Interviewer: The starting design is a 65-residue minibinder against the polyketide cyclase / dehydrase and lipid transport protein of Janibacter melonis.

Target: MRVGRVDVVDDTFVRGAAEDVRAALDARGLPDPGATGWPRGCGVGEVEDRGPKGVRWVSTGRLVGSMEIWLEPVPGGTLVHHYVRGTGRHPWRSPATLARDHTVGWKRLVHEVKDEIEGRAQSAG

Starting binder: PLTAEQAEYVAEQLSVYARQIRSRGLYSPRVIRAYEAMRDVLVSGGGTVEDFDAAEDRLWEAMDQ

Predicted complex (target, then binder):
Amino acid sequence: MRVGRVDVVDDTFVRGAAEDVRAALDARGLPDPGATGWPRGCGVGEVEDRGPKGVRWVSTGRLVGSMEIWLEPVPGGTLVHHYVRGTGRHPWRSPATLARDHTVGWKRLVHEVKDEIEGRAQSAG
Amino acid sequence: PLTAEQAEYVAEQLSVYARQIRSRGLYSPRVIRAYEAMRDVLVSGGGTVEDFDAAEDRLWEAMDQ
């Protein structure tokens, strides 16, 4: 078993209101990994719903610890933060590989949300 | 082929995925084929960790529809 610390910090700007971002994340079933395939290989423990601020949850499985999506209102939109603080556990993948793959999966998902929200604004013109 | 530790992990994951498939009612042909490919990594005697990773990816893609 390969075990080691994982710390992820990711920021993505979305040109839209935090509540619209939250609704788009909820529509995808986040943070349930069964809904989107992300976080892959993880279970969802206790969830703290912070309303328009976002969500924190306990992760189990490949990445054990805390995860958060925090929606910070900023001029012109929302800064979407994703944090992981925990431990990677896998028999043949390093903690660094788990963290990288997790971040890639998050980036694909949050950019789908970004494109959806910003595409509405462009077409509403 | 898998080491003993790797085979133990794969067996545990097969149990987890079987339970998810059952509890969510996800019995599409694509899901079943991907699950069977994962199981074959363990039972065929020649499967690799790369084979398991690929089958797991296909399972997640199938379950996401």
């Amino acid at each position: 078993m390969r075990v080691g610390r994982v710390d992820v910090v990711d920021d993505t700007f979305v040109r839209g209101a935090a509540e619209d971002v939250r609704a788009a994340l909820d529509a995808r079933g986040l943070p349930d990994p069964g809904a989107t395939g992300w976080p892959r290989g993880c279970g969802v423990g206790e969830v703290e719903d912070r309303g328009p601020k976002g969500v924190r949850w306990v992760s189990t499985g490949r990445l054990v610890g805390s995860m958060e999506i925090w929606l910070e209102p900023v001029p012109g939109g929302t800064l979407v933060h994703h944090y992981v603080r925990g431990t990677g556990r896998h028999p043949w993948r390093s903690p660094a590989t788990l963290a990288r793959d997790h971040t890639v999966g998050w980036k694909r998902l949050v950019h789908e949300v970004k494109d959806e929200i910003e595409g509405r604004a462009q077409s509403a013109g | 082929p898998l080491t003993a530790e790797q085979a133990e992990y794969v067996a545990e994951q097969l149990s987890v995925y079987a339970r998810q498939i059952r509890s969510r009612g996800l019995y599409s042909p694509r899901v079943i084929r991907a699950y069977e490919a994962m199981r074959d990594v363990l039972v065929s005697g020649g499967g690799t960790v790369e084979d398991f990773d690929a089958a797991e990816d296909r399972l997640w893609e199938a379950m996401d529809q």

How does it sit?

Designer: All structures and outcomes here are computed predictions, with no experiment behind them. The binder uses helices 1 and 3, gathering Q6, Y9, V49, F52 and D53 around W92 in a target loop. Its D53, E56 and D57 form salt bridges with target R93, R62 and R40, respectively. This design is the first incumbent, the best so far, on which edits are made.

Interviewer: What do E5S, Y9E and R24E do in helix 1?

Designer: Binder E5 hydrogen-bonds to the backbone of target M1, Y9 lies against target H90, P91 and W92, and R24 meets target G34. The variant ranks lower and has no reliable placement. Losing the aromatic ring may matter, but the edits are not separated.

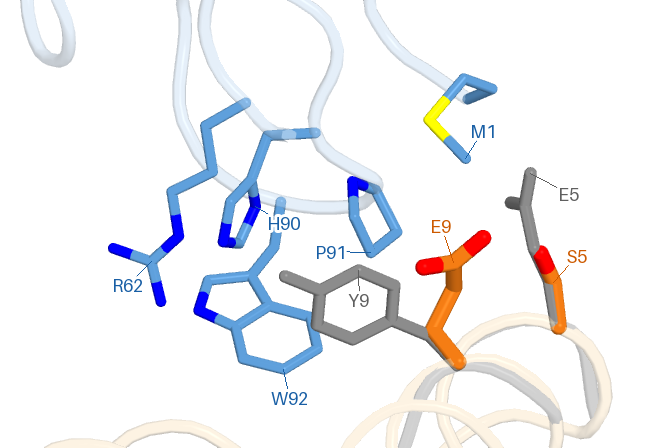
Y9E and E5S overlaid on the earlier pose near target M1, R62 and H90 to W92, with old side chains gray, new ones orange and target residues blue. Dashes in these pictures mark polar contacts in a single prediction; a bond that most other predictions lack is treated as absent in the text.

Interviewer: And D53N, in helix 3?

Designer: Binder D53 touches and hydrogen-bonds to target W92 while pairing with target R93. The predicted effect is negative, and the pose is uncertain. Asparagine keeps the size but drops the charge, so the salt bridge probably matters.

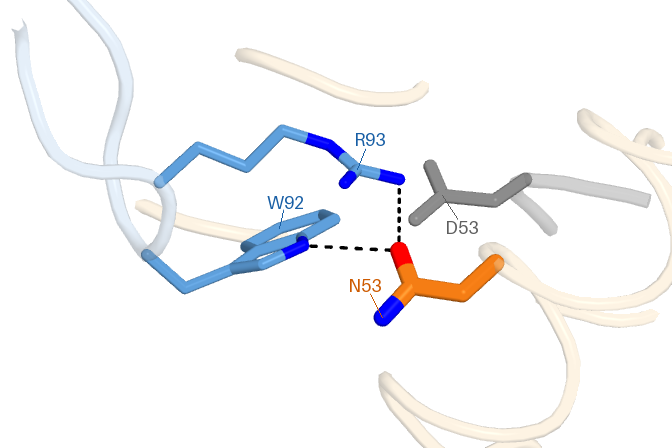
D53N beside target W92 and R93.

Interviewer: What about Q6W, Y9G and D57Q together?

Designer: Binder Q6 and Y9 rest on the target's W92 loop, and D57 pairs with target R40. This variant is predicted to bind more weakly. Its contacts are unresolved, though added bulk, a lost charge or a helix-loosening glycine could each contribute.

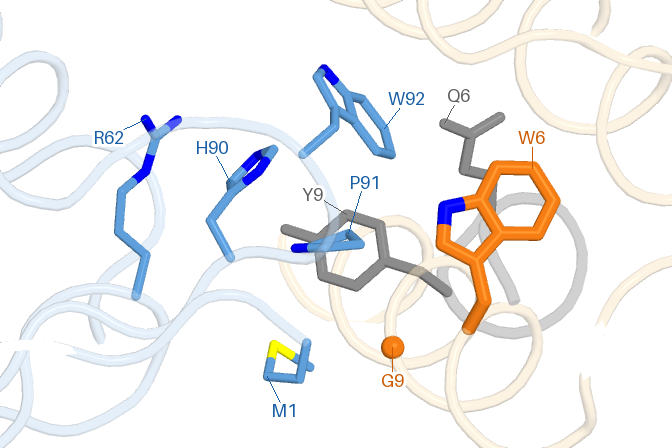
Y9G and Q6W near target M1, R62 and H90 to W92.

Interviewer: How do E5Q, V10T and E56L fare?

Designer: Binder E5 bonds to the target's M1 backbone, V10 grazes target W92, and E56 pairs with target R62. The combination ranks lower, without a dependable pose. Leucine cannot keep that salt bridge, which is one possible cause.

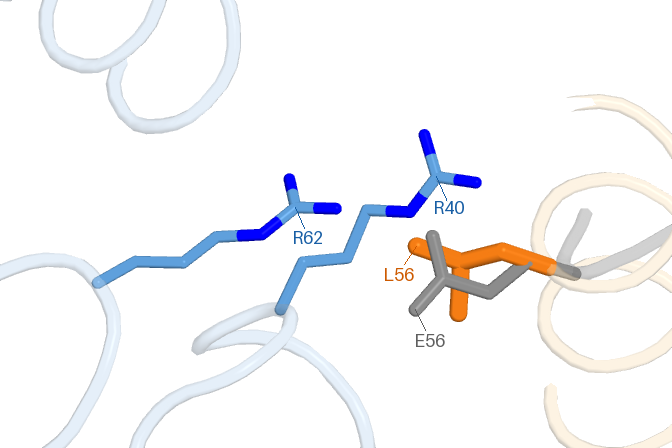
E56L with target R40 and R62.

Interviewer: What happens with Q6P?

Designer: Binder Q6 leans on target W92 from helix 1. The variant is expected to be a weaker binder, and its placement is unclear. Proline may sacrifice that contact or distort the helix.

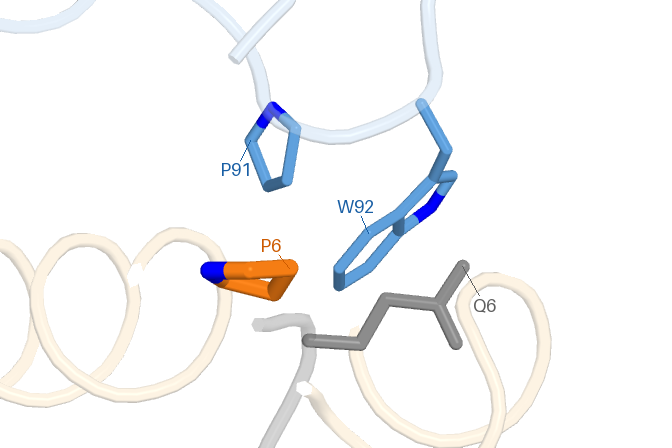
Q6P next to target P91 and W92.

Interviewer: And D53E?

Designer: The binder's aspartate engages both target W92 and R93. With glutamate, the design ranks lower and has no trustworthy pose. Since the charge survives here and the size survives in D53N, I infer that this site needs both a negative charge and a short reach.

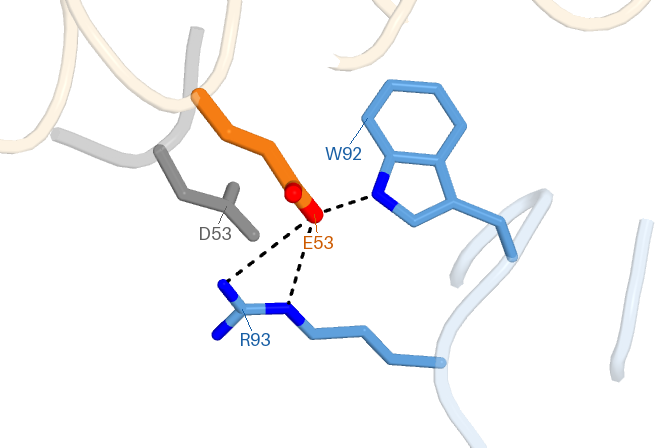
D53E beside target W92 and R93.

Interviewer: What comes of E5D, Q6E and F52L?

Designer: Binder E5 reaches the backbone of target M1, while Q6 and F52 contact target W92. The predicted effect is negative. No new contacts can be trusted, but a shorter acid, an extra charge or a missing ring might each disturb the fit.

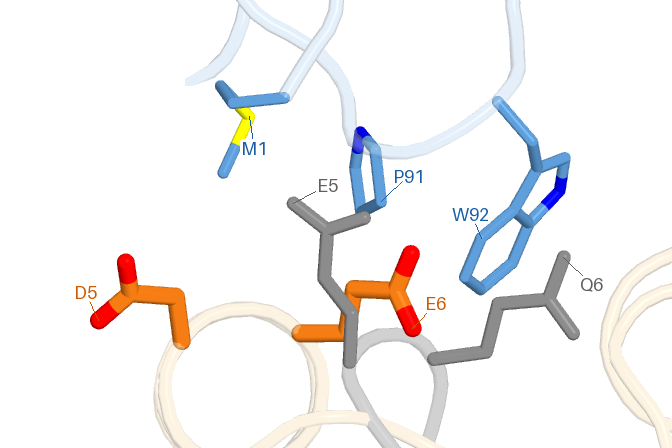
Q6E and E5D near target M1, P91 and W92.

Interviewer: What does Q6W do alone?

Designer: It replaces the glutamine against target W92, and the variant is predicted to bind more weakly. The pose is unsettled. With proline also unfavorable, glutamine's moderate size and flexibility may suit this spot.

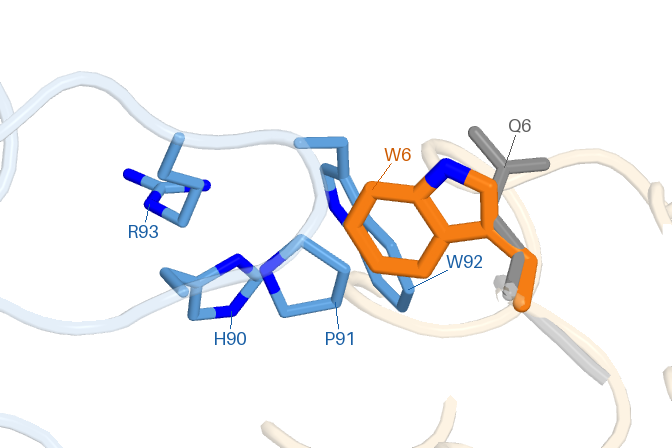
Q6W overlaid on the earlier pose, with target H90 to R93.

Interviewer: How about E5P, F52A and E56R?

Designer: The original residues contact target M1, W92 and R62, respectively. This variant ranks lower and cannot be placed with confidence. Plausibly, alanine leaves a gap and the new arginine repels target R62, though neither edit is isolated.

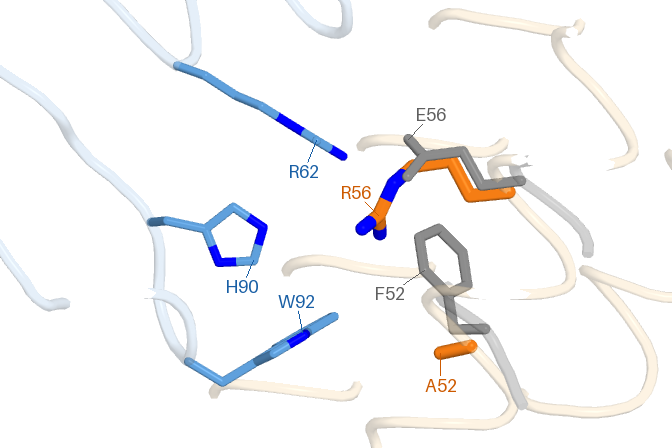
E56R and F52A overlaid on the earlier pose, with target R62, H90 and W92.

Interviewer: And V10F, D57E and D64N?

Designer: Binder V10 and D64 only brush target W92 and T36, respectively, while D57 pairs with target R40. The result is expected to be a weaker binder, with no clear pose. Crowding from phenylalanine or a misaligned salt bridge could be responsible.

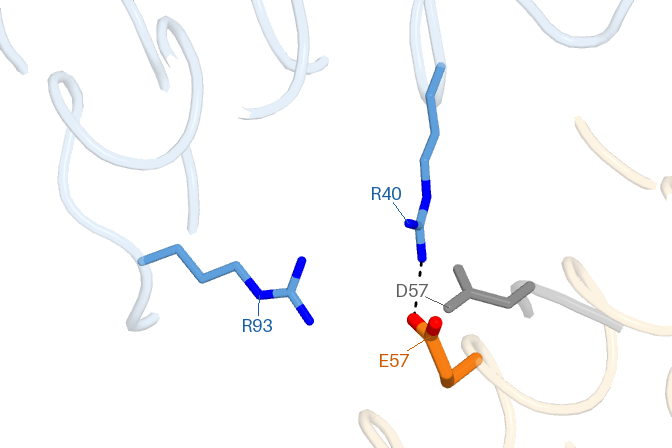
D57E with target R40 and R93.

Interviewer: What does Y9N change?

Designer: It removes the ring lying across target H90, P91 and W92. The predicted effect is negative. The new geometry is uncertain, but a small polar amide probably cannot cover that loop as a ring does.

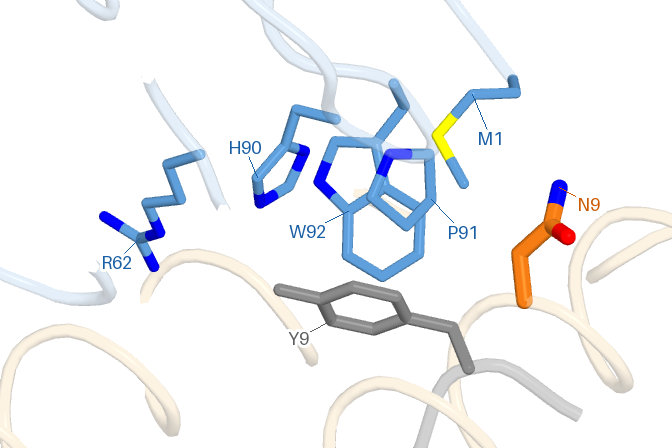
Y9N near target M1, R62 and H90 to W92.

Interviewer: What about Y9L, V10I and D53N?

Designer: Binder Y9 covers the target's W92 loop, V10 skims it, and D53 bonds to target W92 and R93. The variant ranks lower and lacks a reliable pose, so the starting design remains the incumbent. D53N is unfavorable alone, so little can be inferred about the other edits.

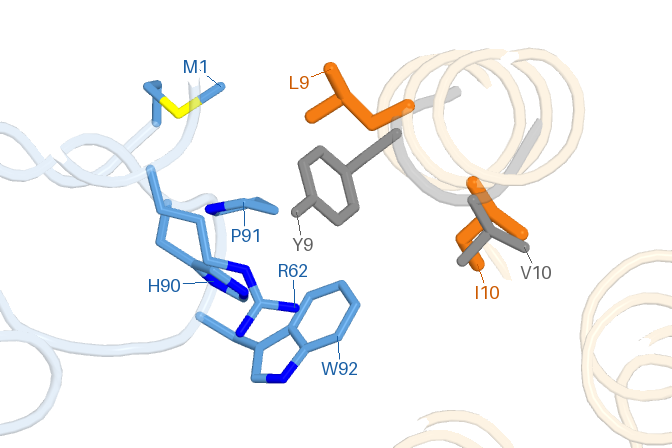
Y9L and V10I overlaid on the earlier pose, with target M1, R62 and H90 to W92.

Interviewer: How do V16I, M63E and D64N fare?

Designer: Binder V16 in helix 1 and M63 in helix 3 have no consistent target contact, and D64 just grazes target T36. This variant is predicted to bind far more tightly and becomes the incumbent, carrying all three edits forward.

Binder N64 now hydrogen-bonds to the backbone of target T36. The binder's I16 lightly touches target G41, C42, G43 and G61, and its E63 brushes target T36 and G37. Elsewhere, binder Q6 gains contact with target P91, binder E12 pairs with target R89, and binder Q13 bonds to the target's G41 backbone. Unlike aspartate, asparagine can donate a side-chain hydrogen bond, and isoleucine may fill space better than valine. Still, no edit earns sole credit, and D64N also appears in a lower-ranking combination.

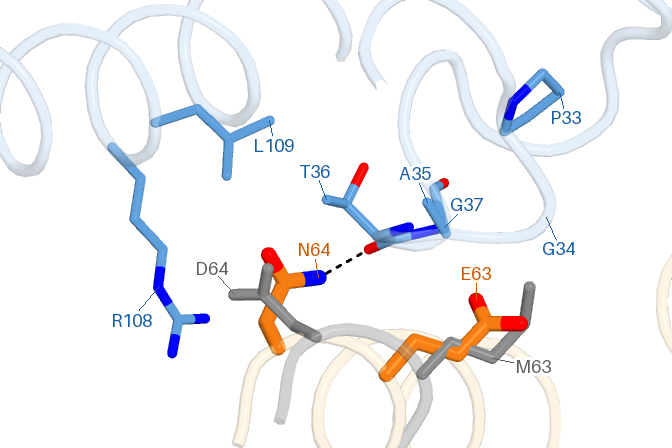
D64N and M63E, with the old binder overlaid on the new pose, near target P33 to G37, R108 and L109.

Interviewer: What does Y9F do?

Designer: In the incumbent, Y9 hydrogen-bonds to target R62 and covers target H90, P91 and W92. The variant ranks higher, and the edit is kept. Binder F9 loses the hydrogen bond but rests against all those residues. Taken with Y9N, this suggests that the ring is what matters, while the hydroxyl may cost more to bury than its bond repays.

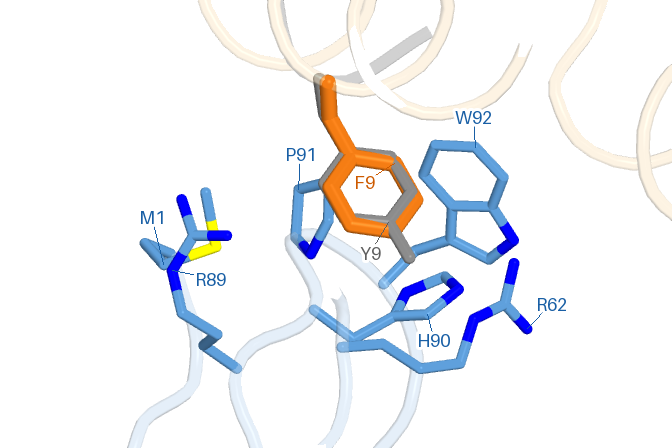
Y9F among target M1, R62 and R89 to W92.

Interviewer: And E63M, restoring the methionine?

Designer: Binder E63 sits against target G37 in the incumbent. The variant ranks about the same and is not adopted. M63 contacts target G34 and G37, while binder R24 gains a salt bridge to target D32 and contact with target A35. These additions bring no clear benefit, and the result suggests that M63E contributes little to the earlier large gain.

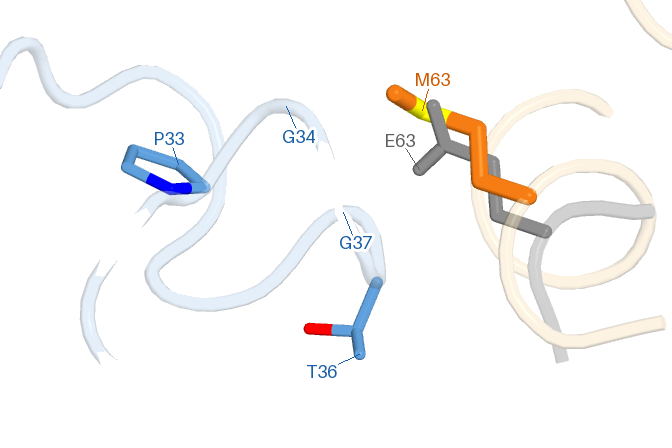
E63M beside target P33, G34, T36 and G37.

Interviewer: What comes of Q20N, V49P and W60Y?

Designer: Binder Q20, in helix 1, touches target P33 and G34 and bonds to the target's C42 backbone. In helix 3, V49 meets target W92, and W60 spans target G37, W38, R40, G105 and R108. The predicted effect is roughly neutral, so the incumbent stays.

Binder N20 keeps the backbone bond and target P33, P49 still meets target W92, and Y60 covers only target G37 and R40. Binder F9 gains target M1, while binder I16 loses its packing against target G41. The retained contacts may be enough to make the smaller side chains tolerable.

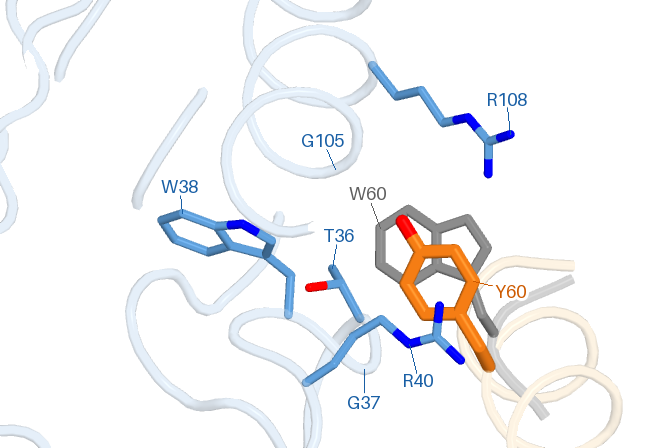
W60Y near target T36 to W38, R40, G105 and R108.

Interviewer: How about I16T, R24L and E63N?

Designer: Binder I16 rests on target G41, R24 bonds to the backbone of target G34, and E63 touches target G37. The variant is predicted to bind more weakly and is dropped. T16 only skims target G41 and C42, L24 meets target A35, and N63 meets target T36. Looser hydrophobic packing or the lost backbone bond could explain it.

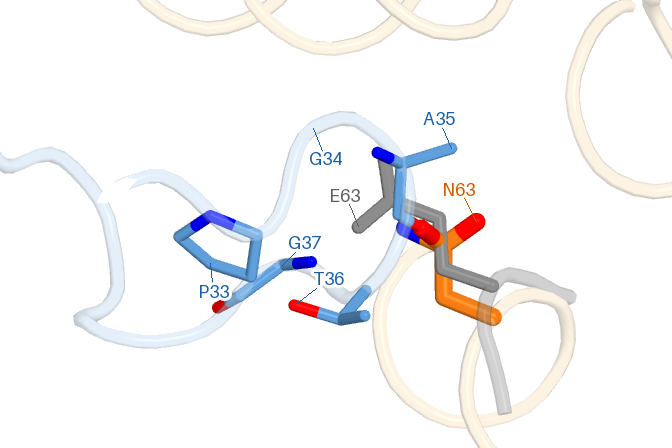
E63N alongside target P33 to G37.

Interviewer: And Q20N, W60Y and E63M together?

Designer: Binder Q20 contacts target P33, G34 and the C42 backbone, W60 covers the patch around target W38 and R40, and E63 touches target G37. This variant is expected to be a stronger binder and becomes the incumbent.

N20 keeps target G34 and the backbone bond, Y60 lies against target W38, R40 and R108, and M63 meets target G37. Binder S23 gains a hydrogen bond to target D32, and binder R24 now touches target A35 and bonds to its backbone. Each edit also appears in a neutral variant, so the gain may depend on combining them or on keeping binder V49. The contacts do not settle which.

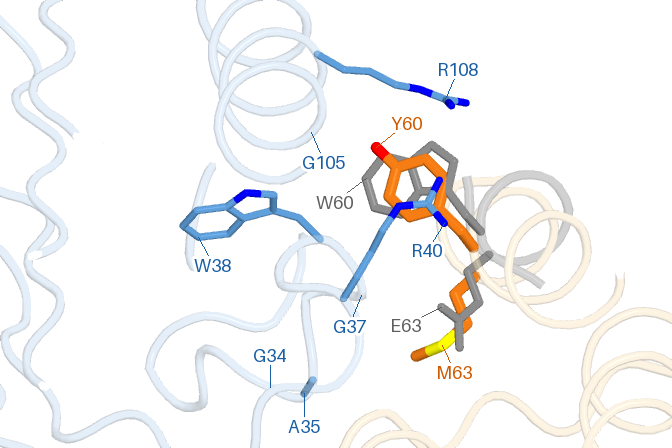
W60Y and E63M near target G34, A35, G37, W38, R40, G105 and R108.

Interviewer: Which design is best overall?

Designer: This incumbent, which ranks far higher than the start and has a confidently predicted interface. It carries Y9F, V16I, Q20N, W60Y and D64N, with methionine restored at position 63.

Its sequence: PLTAEQAEFVAEQLSIYARNIRSRGLYSPRVIRAYEAMRDVLVSGGGTVEDFDAAEDRLYEAMNQ

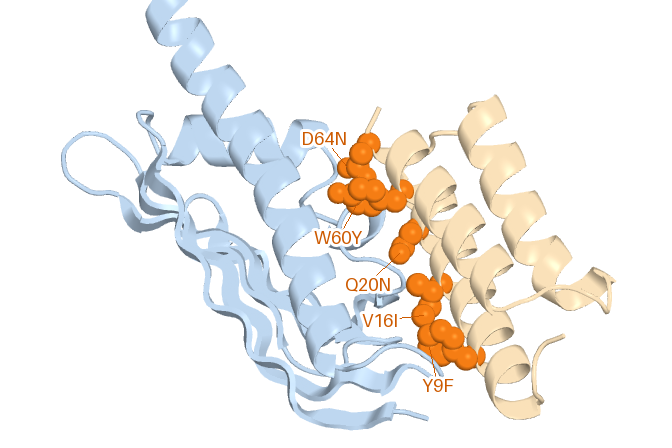
The whole final complex, with the target pale blue, the binder pale orange and side chains that differ from the start as orange spheres.

Interviewer: What does this target want from a binder?

Designer: The predictions favor enclosing target W92 with binder Q6, F9, V10, V49, F52 and D53, particularly a phenyl ring at 9 and a short acid at 53. They also favor acids facing the target's arginines: binder E12, D53, E56, D57 and E61 pair with target R89, R93, R62, R40 and R108, respectively.

Along the target's glycine-rich stretch from G34 to G43, the favored design makes backbone hydrogen bonds through polar Q13, Y17, N20, R24 and N64, with packing from its I16, Y60 and M63. Binder R19 and S23 engage target D32, and binder E5 bonds to target M1. Many of these contacts are never tested individually.

The clearest things to avoid in the binder are proline or tryptophan at 6, asparagine at 9, and a neutral amide or longer acid at 53. Combined edits also suggest, less firmly, keeping the ring at 52 and the acids at 56 and 57.